Changing a nanobody one residue at a time against a head decoration protein

The target is the head decoration protein from Pseudomonadota, possibly a single domain of it, and the binder is a nanobody; residues are numbered sequentially along each chain.

Target sequence: MTVLTQPPGMGDVLKYELNPNFTRESVTLLAGAAYPVGAVLGRITASGKYKLATSGGTDGAQTAAAVLLYAVDATAADASALVVTRGPAIVSKAALVFDATVDDPAKTVTKHGQLTALGIIPRDTA

Starting nanobody sequence: QVQLQESGGGVVGPGGSLRLACAFSGRTDILYIIAWFRQTPGEERDFVAAIIWSTDPASYGDFVEGRFTITRDNAKNTVNLQMNFLKPEDTADYYCAAMALDSPDYDFDYWGQGTQVTVSS

In silico complex, binder last:
């Protein structure tokens, strides 16, 4: 049975944020993908652009660096996005979206730890 | 449990400086956010500044306008608020407060007793 639901919104991912003026940044998302709300992003060192944070690799995006607040379609071109890059902020674990390379629980826990190092706390009950 | 104690309040002239300190004892491994709030009688508490216990990001209320700096010293279990260019409207009771990493309602559950700052004209 399929139930029609509202698309995920920022409030589904971001549960607490002390000061949006501090925690949020505008960044560039790398072309080639559509990025959903809650995407866990890494920063490519060479270009400064963000893409889905990978498990493995050496381009810099293997380390989680942000969480996406609004869906952005960058399939055809680079696109601007509003992201949380630092705490104090609490995000819902269930609402986070990962790159296909983050494909087991240990890799997911690693991404949670990387976000925690930024002060962004993933939680089950948030 | 965690205990918080403020110090450093006092009376200062306009344009002066004060340094508030918040000392922590007990279970400091549970701390997530340390914040300063201020309150005048009959008004709601105003957010002043916050810092994450385990990392360096700090954030400030809009009225601060670059005049205050929050810092932490995990080795001494303290968080400090350096207040410069003080104005009469900064007169208030200043409270430090802490939110635990696992706070179920995103609340500041731990509070100090407050320290008075008076900026006399």
């Amino acid at each position: 049975m399929t139930v029609l639901t509202q698309p995920p919104g920022m409030g589904d991912v971001l549960k607490y944020e002390l000061n949006p003026n501090f925690t949020r940044e505008s960044v560039t998302l790398l072309a080639g993908a559509a990025y959903p709300v809650g995407a866990v992003l890494g920063r490519i060192t060479a270009s400064g652009k963000y893409k889905l944070a990978t498990s493995g690799g050496t381009d810099g995006a293997q380390t989680a660096a942000a969480v996406l607040l609004y869906a952005v379609d960058a399939t055809a071109a680079d696109a601007s996005a509003l992201v949380v890059t630092r705490g104090p902020a609490i995000v819902s674990k269930a609402a986070l979206v990962f790159d296909a390379t983050v494909d087991d629980p240990a890799k997911t826990v690693t991404k949670h730890g990387q976000l925690t190092a930024l002060g962004i706390i993933p939680r089950d009950t948030a | 449990q965690v205990q918080l104690q403020e110090s450093g309040g006092g009376v200062v002239g306009p344009g002066g400086s004060l340094r508030l300190a918040c000392a922590f004892s007990g279970r400091t491994d549970i701390l997530y956010i340390i914040a300063w709030f201020r309150q005048t009688p009959g008004e709601e508490r105003d957010f002043v500044a916050a810092i994450i216990w385990s990392t360096d990001p700090a954030s400030y209320g809009d009225f601060v306008e670059g005049r205050f700096t929050i810092t932490r010293d995990n080795a001494k279990n303290t968080v400090n608020l350096q207040m410069n260019f003080l104005k009469p409207e900064d007169t208030a009771d200043y409270y430090c407060a802490a939110m635990a990493l696992d706070s179920p309602d995103y609340d500041f559950d731990y509070w100090g007793q407050g320290t008075q700052v008076t900026v006399s004209s």

Every structure and every effect on binding described here is computed by a structure prediction model, not measured, and may not match what real molecules do.

1. Up, down, or flat: predicted binding after S54Y, a change in CDR2 of the starting nanobody? Up, and by a wide margin. The starting design has no modelled pose that can be trusted, so what Ser54 does at the interface can't be said. With Tyr54 in place, a dependable pose appears: the tyrosine side chain hydrogen-bonds to the backbone of the target's Thr116, in a helix, and also lies against that residue. A likely reason is size, since tyrosine offers a broad aromatic ring where serine has very little to reach with. S54Y is carried forward, and this variant becomes the running best.

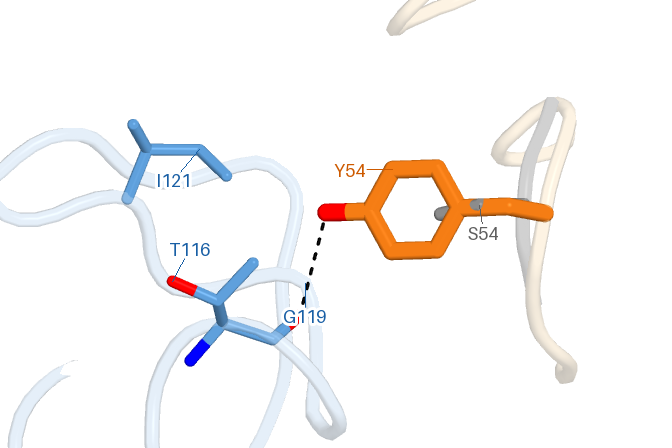
S54Y in close-up, with the old side chain in gray, the new one in orange and the target's Thr116, Gly119 and Ile121 in blue. The close-ups each come from a single predicted structure, whose polar contacts are dashed; some don't hold up in repeat predictions, and the text doesn't count them.

2. How is the predicted favourability of binding affected by T55V, made next door in CDR2 on the running best? It goes up. That may surprise you, because the binder's Thr55 uses its side chain to hydrogen-bond to the backbone of the target's Ala117, and valine cannot. Val55 makes only light contact with the target's Ala117, Leu118 and Gly119, while the binder's Tyr54 now also rests against Gly119. Perhaps a nonpolar side chain is simply more at ease beside Ala117 and Leu118, but the contacts alone don't settle why the gain outweighs the lost hydrogen bond. T55V joins S54Y in the running best.

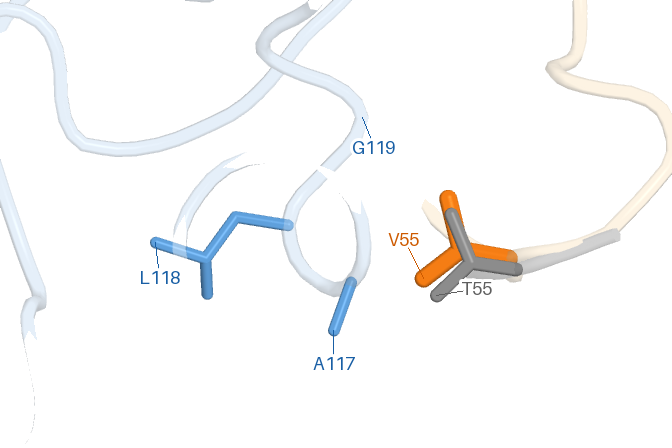
T55V in close-up, with the target's Ala117, Leu118 and Gly119.

3. Is the S103K variant, changed in CDR3, predicted to bind the target more strongly than the running best? No, it appears to bind more weakly. Ser103 contributes through its own backbone, which hydrogen-bonds to the target's Arg123, on a strand. Lys103 keeps that same backbone bond, so the loss must come from something else. Charge is a plausible culprit: lysine places a second positive group near an arginine that is already positive. Ser103 stays.

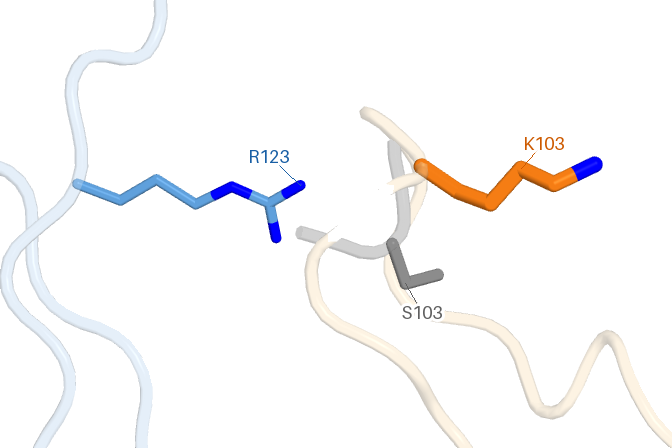
S103K in close-up, with the target's Arg123.

4. How does Y54L look for binding, now that position 54 in CDR2 holds a tyrosine? Poor: predicted binding deteriorates severely. In the running best, Tyr54 hydrogen-bonds through its side chain to the backbone of the target's Thr116 and packs against Thr116 and Gly119. With Leu54, the model no longer settles on a trustworthy pose, so there are no new contacts to read. Leucine is greasy enough to pack, but it has neither the aromatic ring nor the hydroxyl of tyrosine, and that probably matters here. Tyr54 is kept.

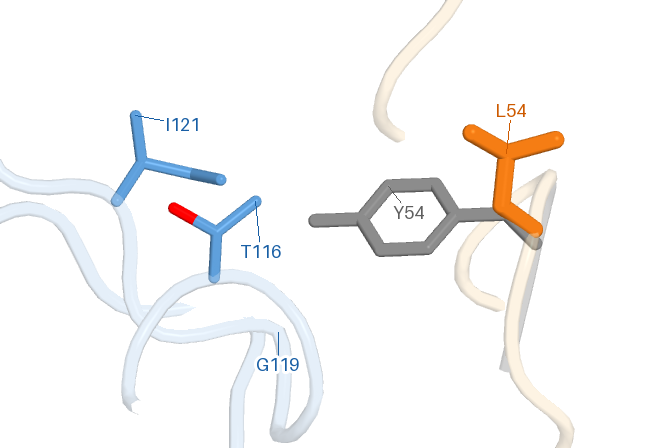
Y54L in close-up, with the target's Thr116, Gly119 and Ile121.

5. Hypothetically, would S59I, near the end of CDR2, make the running best worse at binding the target or better? Neither, according to the prediction; the two come out about the same. Ser59 hydrogen-bonds to the target's Asn19, in a loop, and touches Phe22, in a helix. Ile59 gives up the hydrogen bond but still packs against Phe22, and adds the target's Leu18 and Pro88. It looks like an even trade of a polar contact for nonpolar ones. With no clear gain, the running best keeps Ser59.

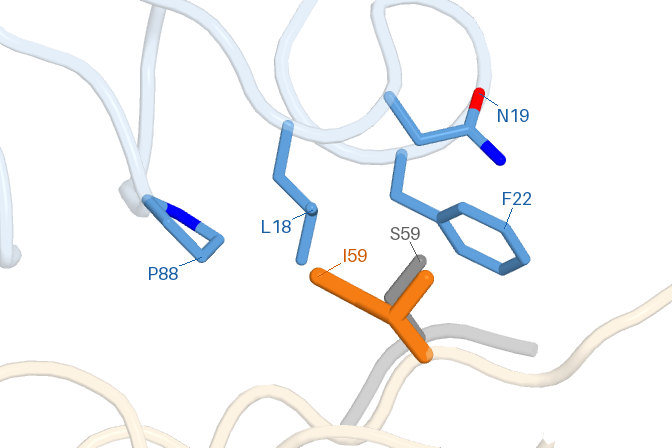
S59I in close-up, with the target's Leu18, Asn19, Phe22 and Pro88.

6. Can I order V55F, in CDR2, without worrying about losing binding? No, binding is predicted to drop. Val55 sits lightly on the target's Ala117, Leu118 and Gly119. Phe55 holds on to Leu118 and reaches Arg86, but its contacts with Ala117 and Gly119 are gone. The larger ring is probably too bulky to sit where valine does, so extra nonpolar surface doesn't pay here. Val55 remains in the running best.

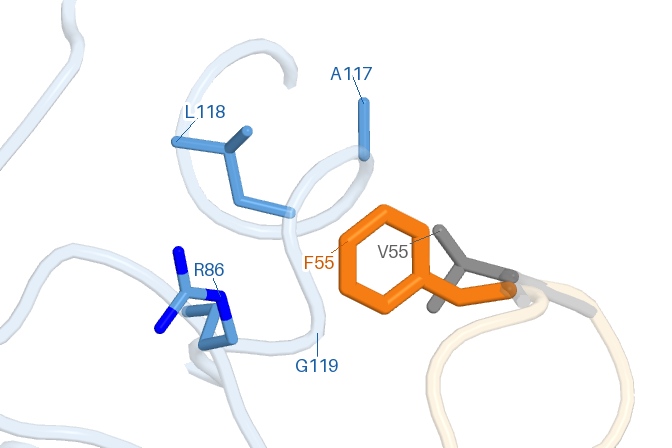
V55F in close-up, with the target's Arg86, Ala117, Leu118 and Gly119.

7. Up, down, or flat: predicted binding after Y106R, a change in CDR3? Down, and steeply. In the running best, Tyr106 packs against four strand residues of the target: Lys15, Tyr16, Ile90 and Arg123. With Arg106 the model finds no pose worth trusting. Look at the neighbours and a reason suggests itself: two of the four are positively charged, and arginine brings another positive charge to meet them. Tyr106 stays.

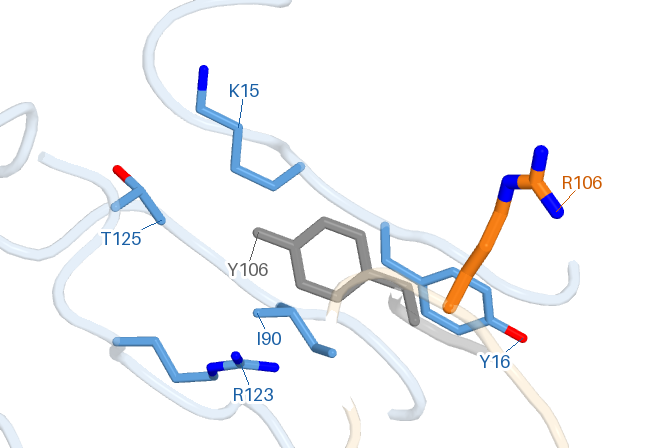
Y106R in close-up, laid onto the earlier design's pose, with the target's Lys15, Tyr16, Ile90, Arg123 and Thr125.

8. How is the predicted favourability of binding affected by Y106W, which keeps an aromatic ring at that CDR3 position? It goes down. Trp106 still packs against the target's Lys15, Tyr16 and Ile90, but it exchanges Arg123 for Thr125, in a loop. Elsewhere, the binder's Tyr32 picks up packing against the target's Gly119, which evidently isn't enough to compensate. Tryptophan is larger than tyrosine, and that extra size may be what fits less well. The running best still has Tyr106.

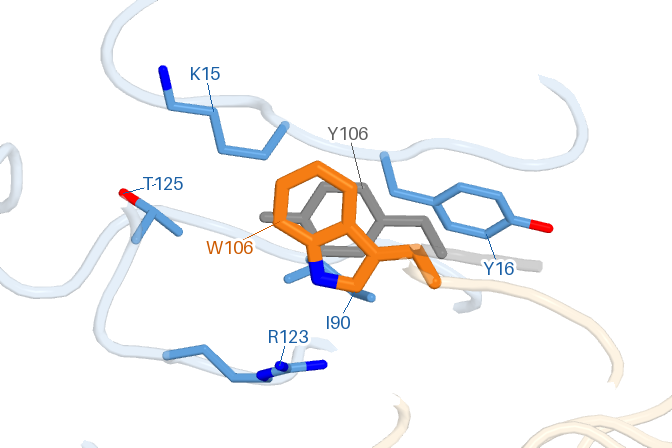
Y106W in close-up, with the target's Lys15, Tyr16, Ile90, Arg123 and Thr125.

9. Is the Y32L variant, changed in CDR1, predicted to bind the target more strongly? No, it appears to bind far more weakly. Tyr32 does two jobs in the running best: it packs against the target's Pro88, Ile90 and Ile121, and its side chain hydrogen-bonds to the backbone of Ala89 and Gly119. With Leu32, the trustworthy pose disappears. Leucine could in principle offer nonpolar packing, but it cannot form a side-chain hydrogen bond, which is a likely part of the trouble. Tyr32 is retained.

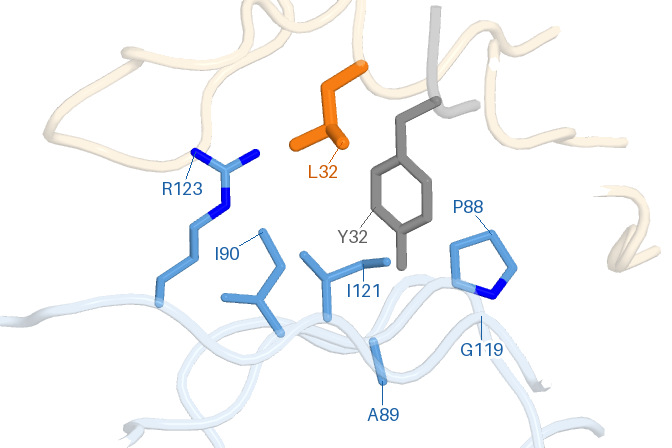
Y32L in close-up, with the target's Pro88, Ala89, Ile90, Gly119, Ile121 and Arg123.

10. How does P57I, in CDR2, look for binding? Promising: predicted binding improves by a large margin. Pro57 packs against the target's Phe22 alone, while Ile57 keeps Phe22 and adds Leu118, both helix residues. Around it, the binder's Tyr54 trades its packing on Gly119 for Ile121, and Ser59 loses its hydrogen bond to Asn19. Isoleucine's nonpolar side chain plausibly suits the pair of nonpolar residues it now touches. P57I is carried forward, so the running best now holds Tyr54, Val55 and Ile57.

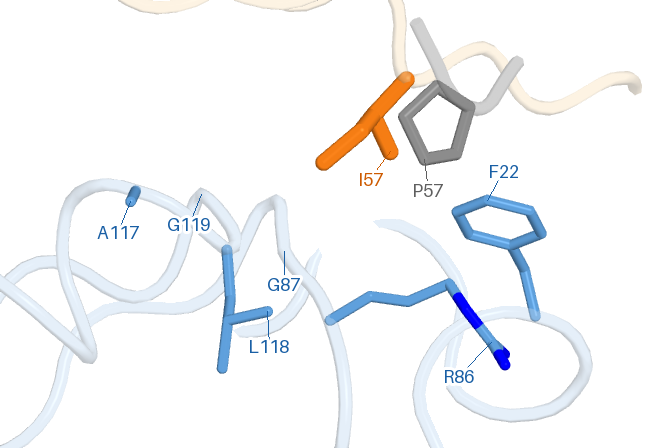
P57I in close-up, with the target's Phe22, Arg86, Gly87, Ala117, Leu118 and Gly119.

11. Hypothetically, would Y54Q make the running best worse at binding the target or better? Worse, the model expects. Tyr54, in CDR2, hydrogen-bonds to the backbone of the target's Thr116 and packs against Thr116 and Ile121; Gln54 makes no lasting contact with the target at all. Some neighbours shift: the binder's Val55 now packs against Ala117 and Ser59 regains its hydrogen bond to Asn19, but Phe108 lets go of Leu18. Glutamine is polar and can hydrogen-bond, so the missing aromatic ring is the likelier cause. Tyr54 stays.

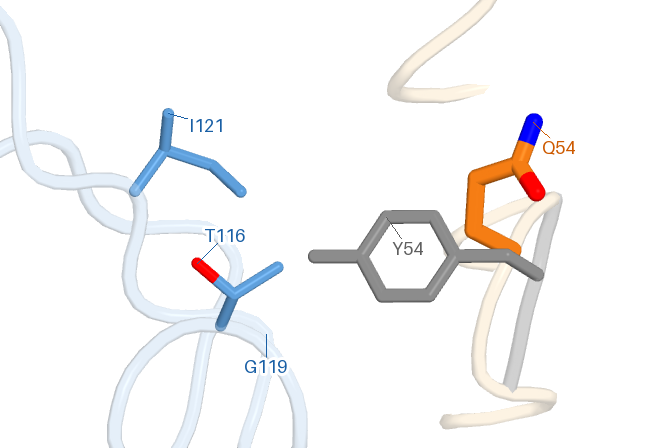
Y54Q in close-up, with the target's Thr116, Gly119 and Ile121.

12. Can I order Y54S, which restores the starting residue at that one position, without worrying about losing binding? No, binding is predicted to drop. As with glutamine, Ser54 has no steady contact with the target, so the hydrogen bond to Thr116 and the packing on Thr116 and Ile121 are lost. The binder's Val55 gains packing on Ala117 and Ser59 its hydrogen bond to Asn19, yet neither makes up the difference. Serine is probably just too small to replace the ring. The running best keeps Tyr54.

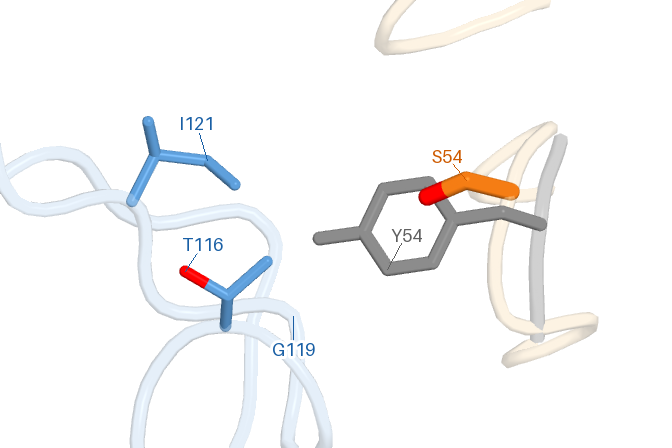
Y54S in close-up, with the target's Thr116, Gly119 and Ile121.

13. Up, down, or flat: predicted binding after I33L, in CDR1? Flat, or near enough. Ile33 packs against the target's Tyr16 and Pro88, and Leu33 does exactly the same. At the edges, the binder's Ser59 gains a hydrogen bond to Asn19 while Phe108 loses its packing on Leu18. Isoleucine and leucine are nonpolar and equal in size, which fits the lack of any clear effect. Ile33 is left in place.

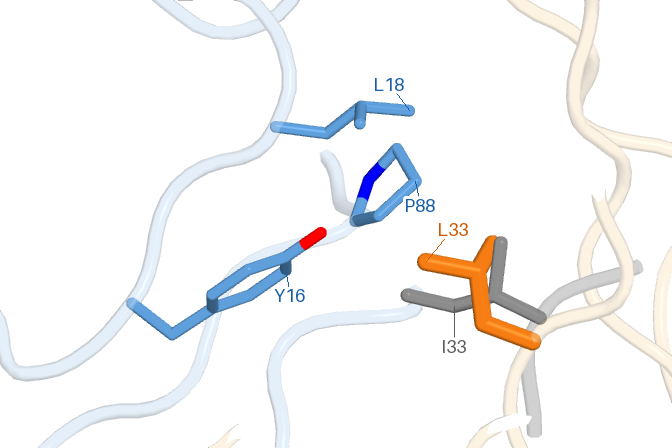
I33L in close-up, with the target's Tyr16, Leu18 and Pro88.

14. How is the predicted favourability of binding affected by Y32M, back in CDR1? It goes down, dramatically. The tyrosine being replaced packs against the target's Pro88, Ile90 and Ile121 and hydrogen-bonds through its side chain to the backbone of Ala89 and Gly119. Met32 leaves the model without a dependable pose. Methionine is long and nonpolar, but like leucine it lacks the hydroxyl, so losing those hydrogen bonds is again a reasonable suspect. Tyr32 remains.

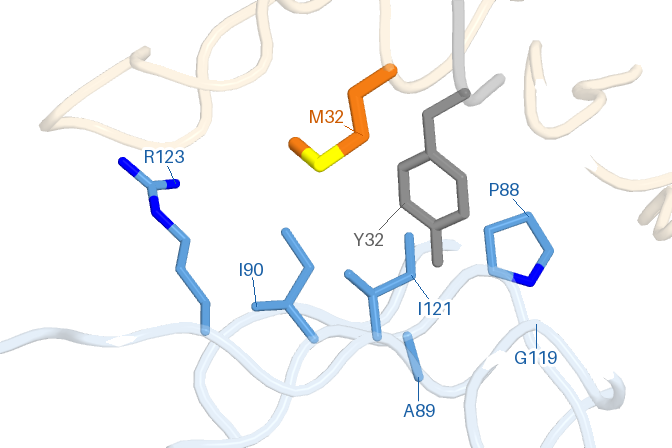
Y32M in close-up, with the target's Pro88, Ala89, Ile90, Gly119, Ile121 and Arg123.

15. Is the I52V variant, changed in CDR2, predicted to bind the target more strongly? No, it appears to bind more weakly. Ile52 packs against three loop residues of the target, Gly87, Pro88 and Gly119, and Val52 keeps only Pro88. Valine is one carbon shorter, and that small difference probably costs it the other two. The running best keeps Ile52.

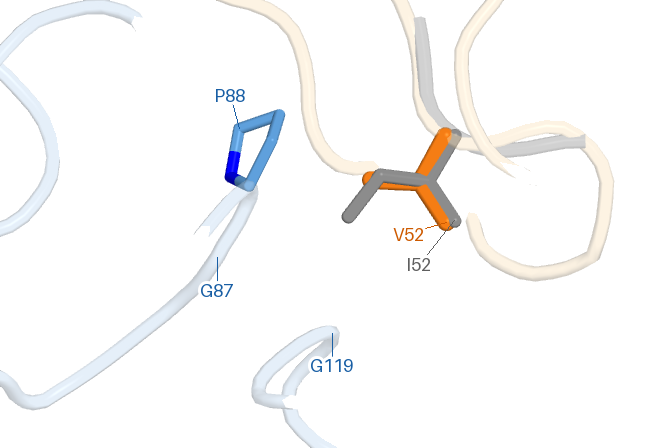
I52V in close-up, with the target's Gly87, Pro88 and Gly119.

16. How does S59K, in CDR2, look for binding? Poor; predicted binding deteriorates badly. Ser59 packs against the target's Phe22. Lys59 does that too and adds Leu18, so its own contacts look no worse. Its neighbours fare differently: the binder's Ile57 loses Phe22 and Phe108 loses Leu18. A charged side chain set among nonpolar groups may be what disturbs them. Ser59 stays.

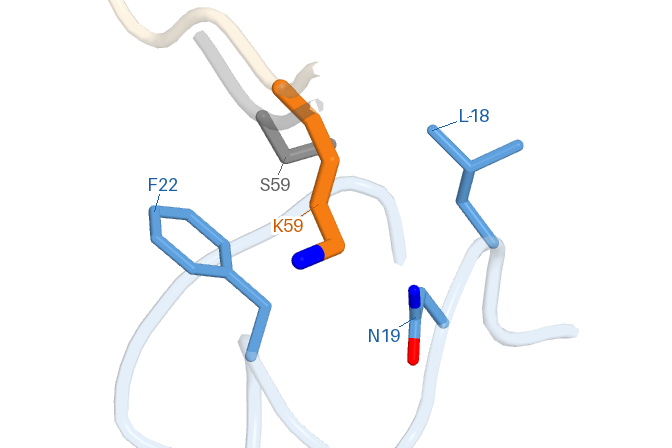
S59K in close-up, with the target's Leu18, Asn19 and Phe22.

17. Hypothetically, would Y32H, which keeps a ring at that CDR1 position, make the running best worse at binding the target or better? Much worse, by prediction. Tyr32's packing on the target's Pro88, Ile90 and Ile121, and its side-chain hydrogen bonds to the backbone of Ala89 and Gly119, have no readable replacement, because His32 yields no trustworthy pose. Histidine is aromatic and polar, but its ring is smaller and carries no hydroxyl, so a ring alone seems not to be enough. Tyr32 is kept.

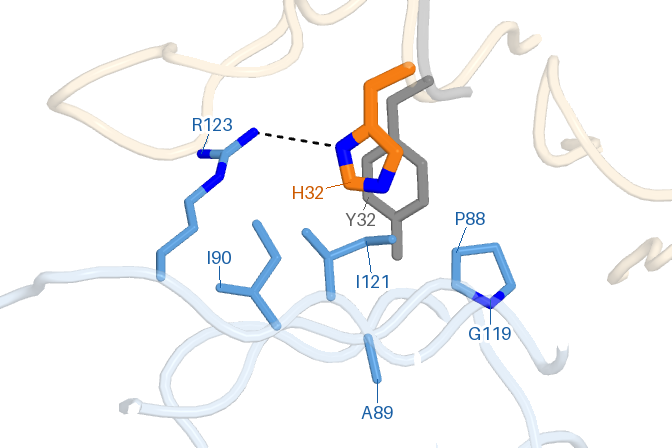
Y32H in close-up, with the target's Pro88, Ala89, Ile90, Gly119, Ile121 and Arg123.

The overall best is therefore the variant from round 10, the starting nanobody with S54Y, T55V and P57I, predicted to bind far better than the start.

Final nanobody sequence: QVQLQESGGGVVGPGGSLRLACAFSGRTDILYIIAWFRQTPGEERDFVAAIIWYVDIASYGDFVEGRFTITRDNAKNTVNLQMNFLKPEDTADYYCAAMALDSPDYDFDYWGQGTQVTVSS

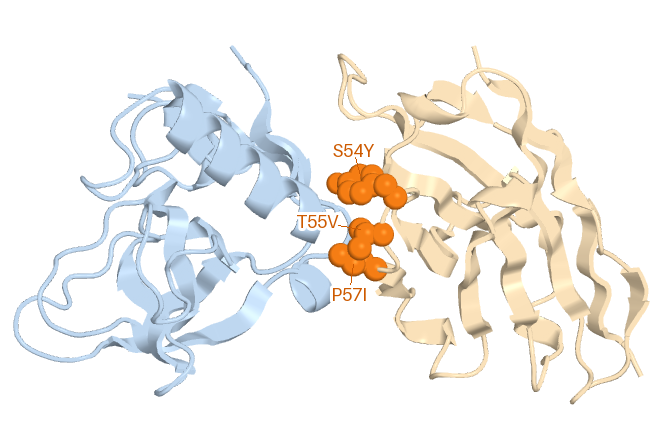
The whole final complex, with the target in pale blue, the nanobody in pale orange and the side chains that differ from the start as orange spheres.

What does this target want from a binder? The predictions favor tyrosines at three binder positions. Tyr32 is the least replaceable: leucine, methionine and histidine all cost the pose, which suggests that packing and side-chain hydrogen bonds are needed together. Tyr54 reaches Thr116, and leucine, glutamine and serine all do worse. Tyr106 lies against Lys15, Tyr16, Ile90 and Arg123, where tryptophan is a poorer fit and arginine far poorer.

Between them, the predictions favor nonpolar side chains of the right size. At position 57, isoleucine touches Phe22 and Leu118 and is much preferred to proline, the only alternative tried. At 55, valine beats both threonine and the bulkier phenylalanine, and at 52, isoleucine beats the shorter valine. Position 33 accepts isoleucine or leucine equally. Position 59 tolerates serine or isoleucine but not lysine, though isoleucine there is untested alongside Ile57.

What should be avoided is added positive charge: lysine at 59 or 103 and arginine at 106 all weaken predicted binding, and near Lys15 and Arg123 repulsion is a likely reason. A negative charge in those places is untried, so whether it would help remains open. Phe47, Met99, Leu101 and Phe108 also touch the target in the final model, but no change tests them, so their importance is unknown.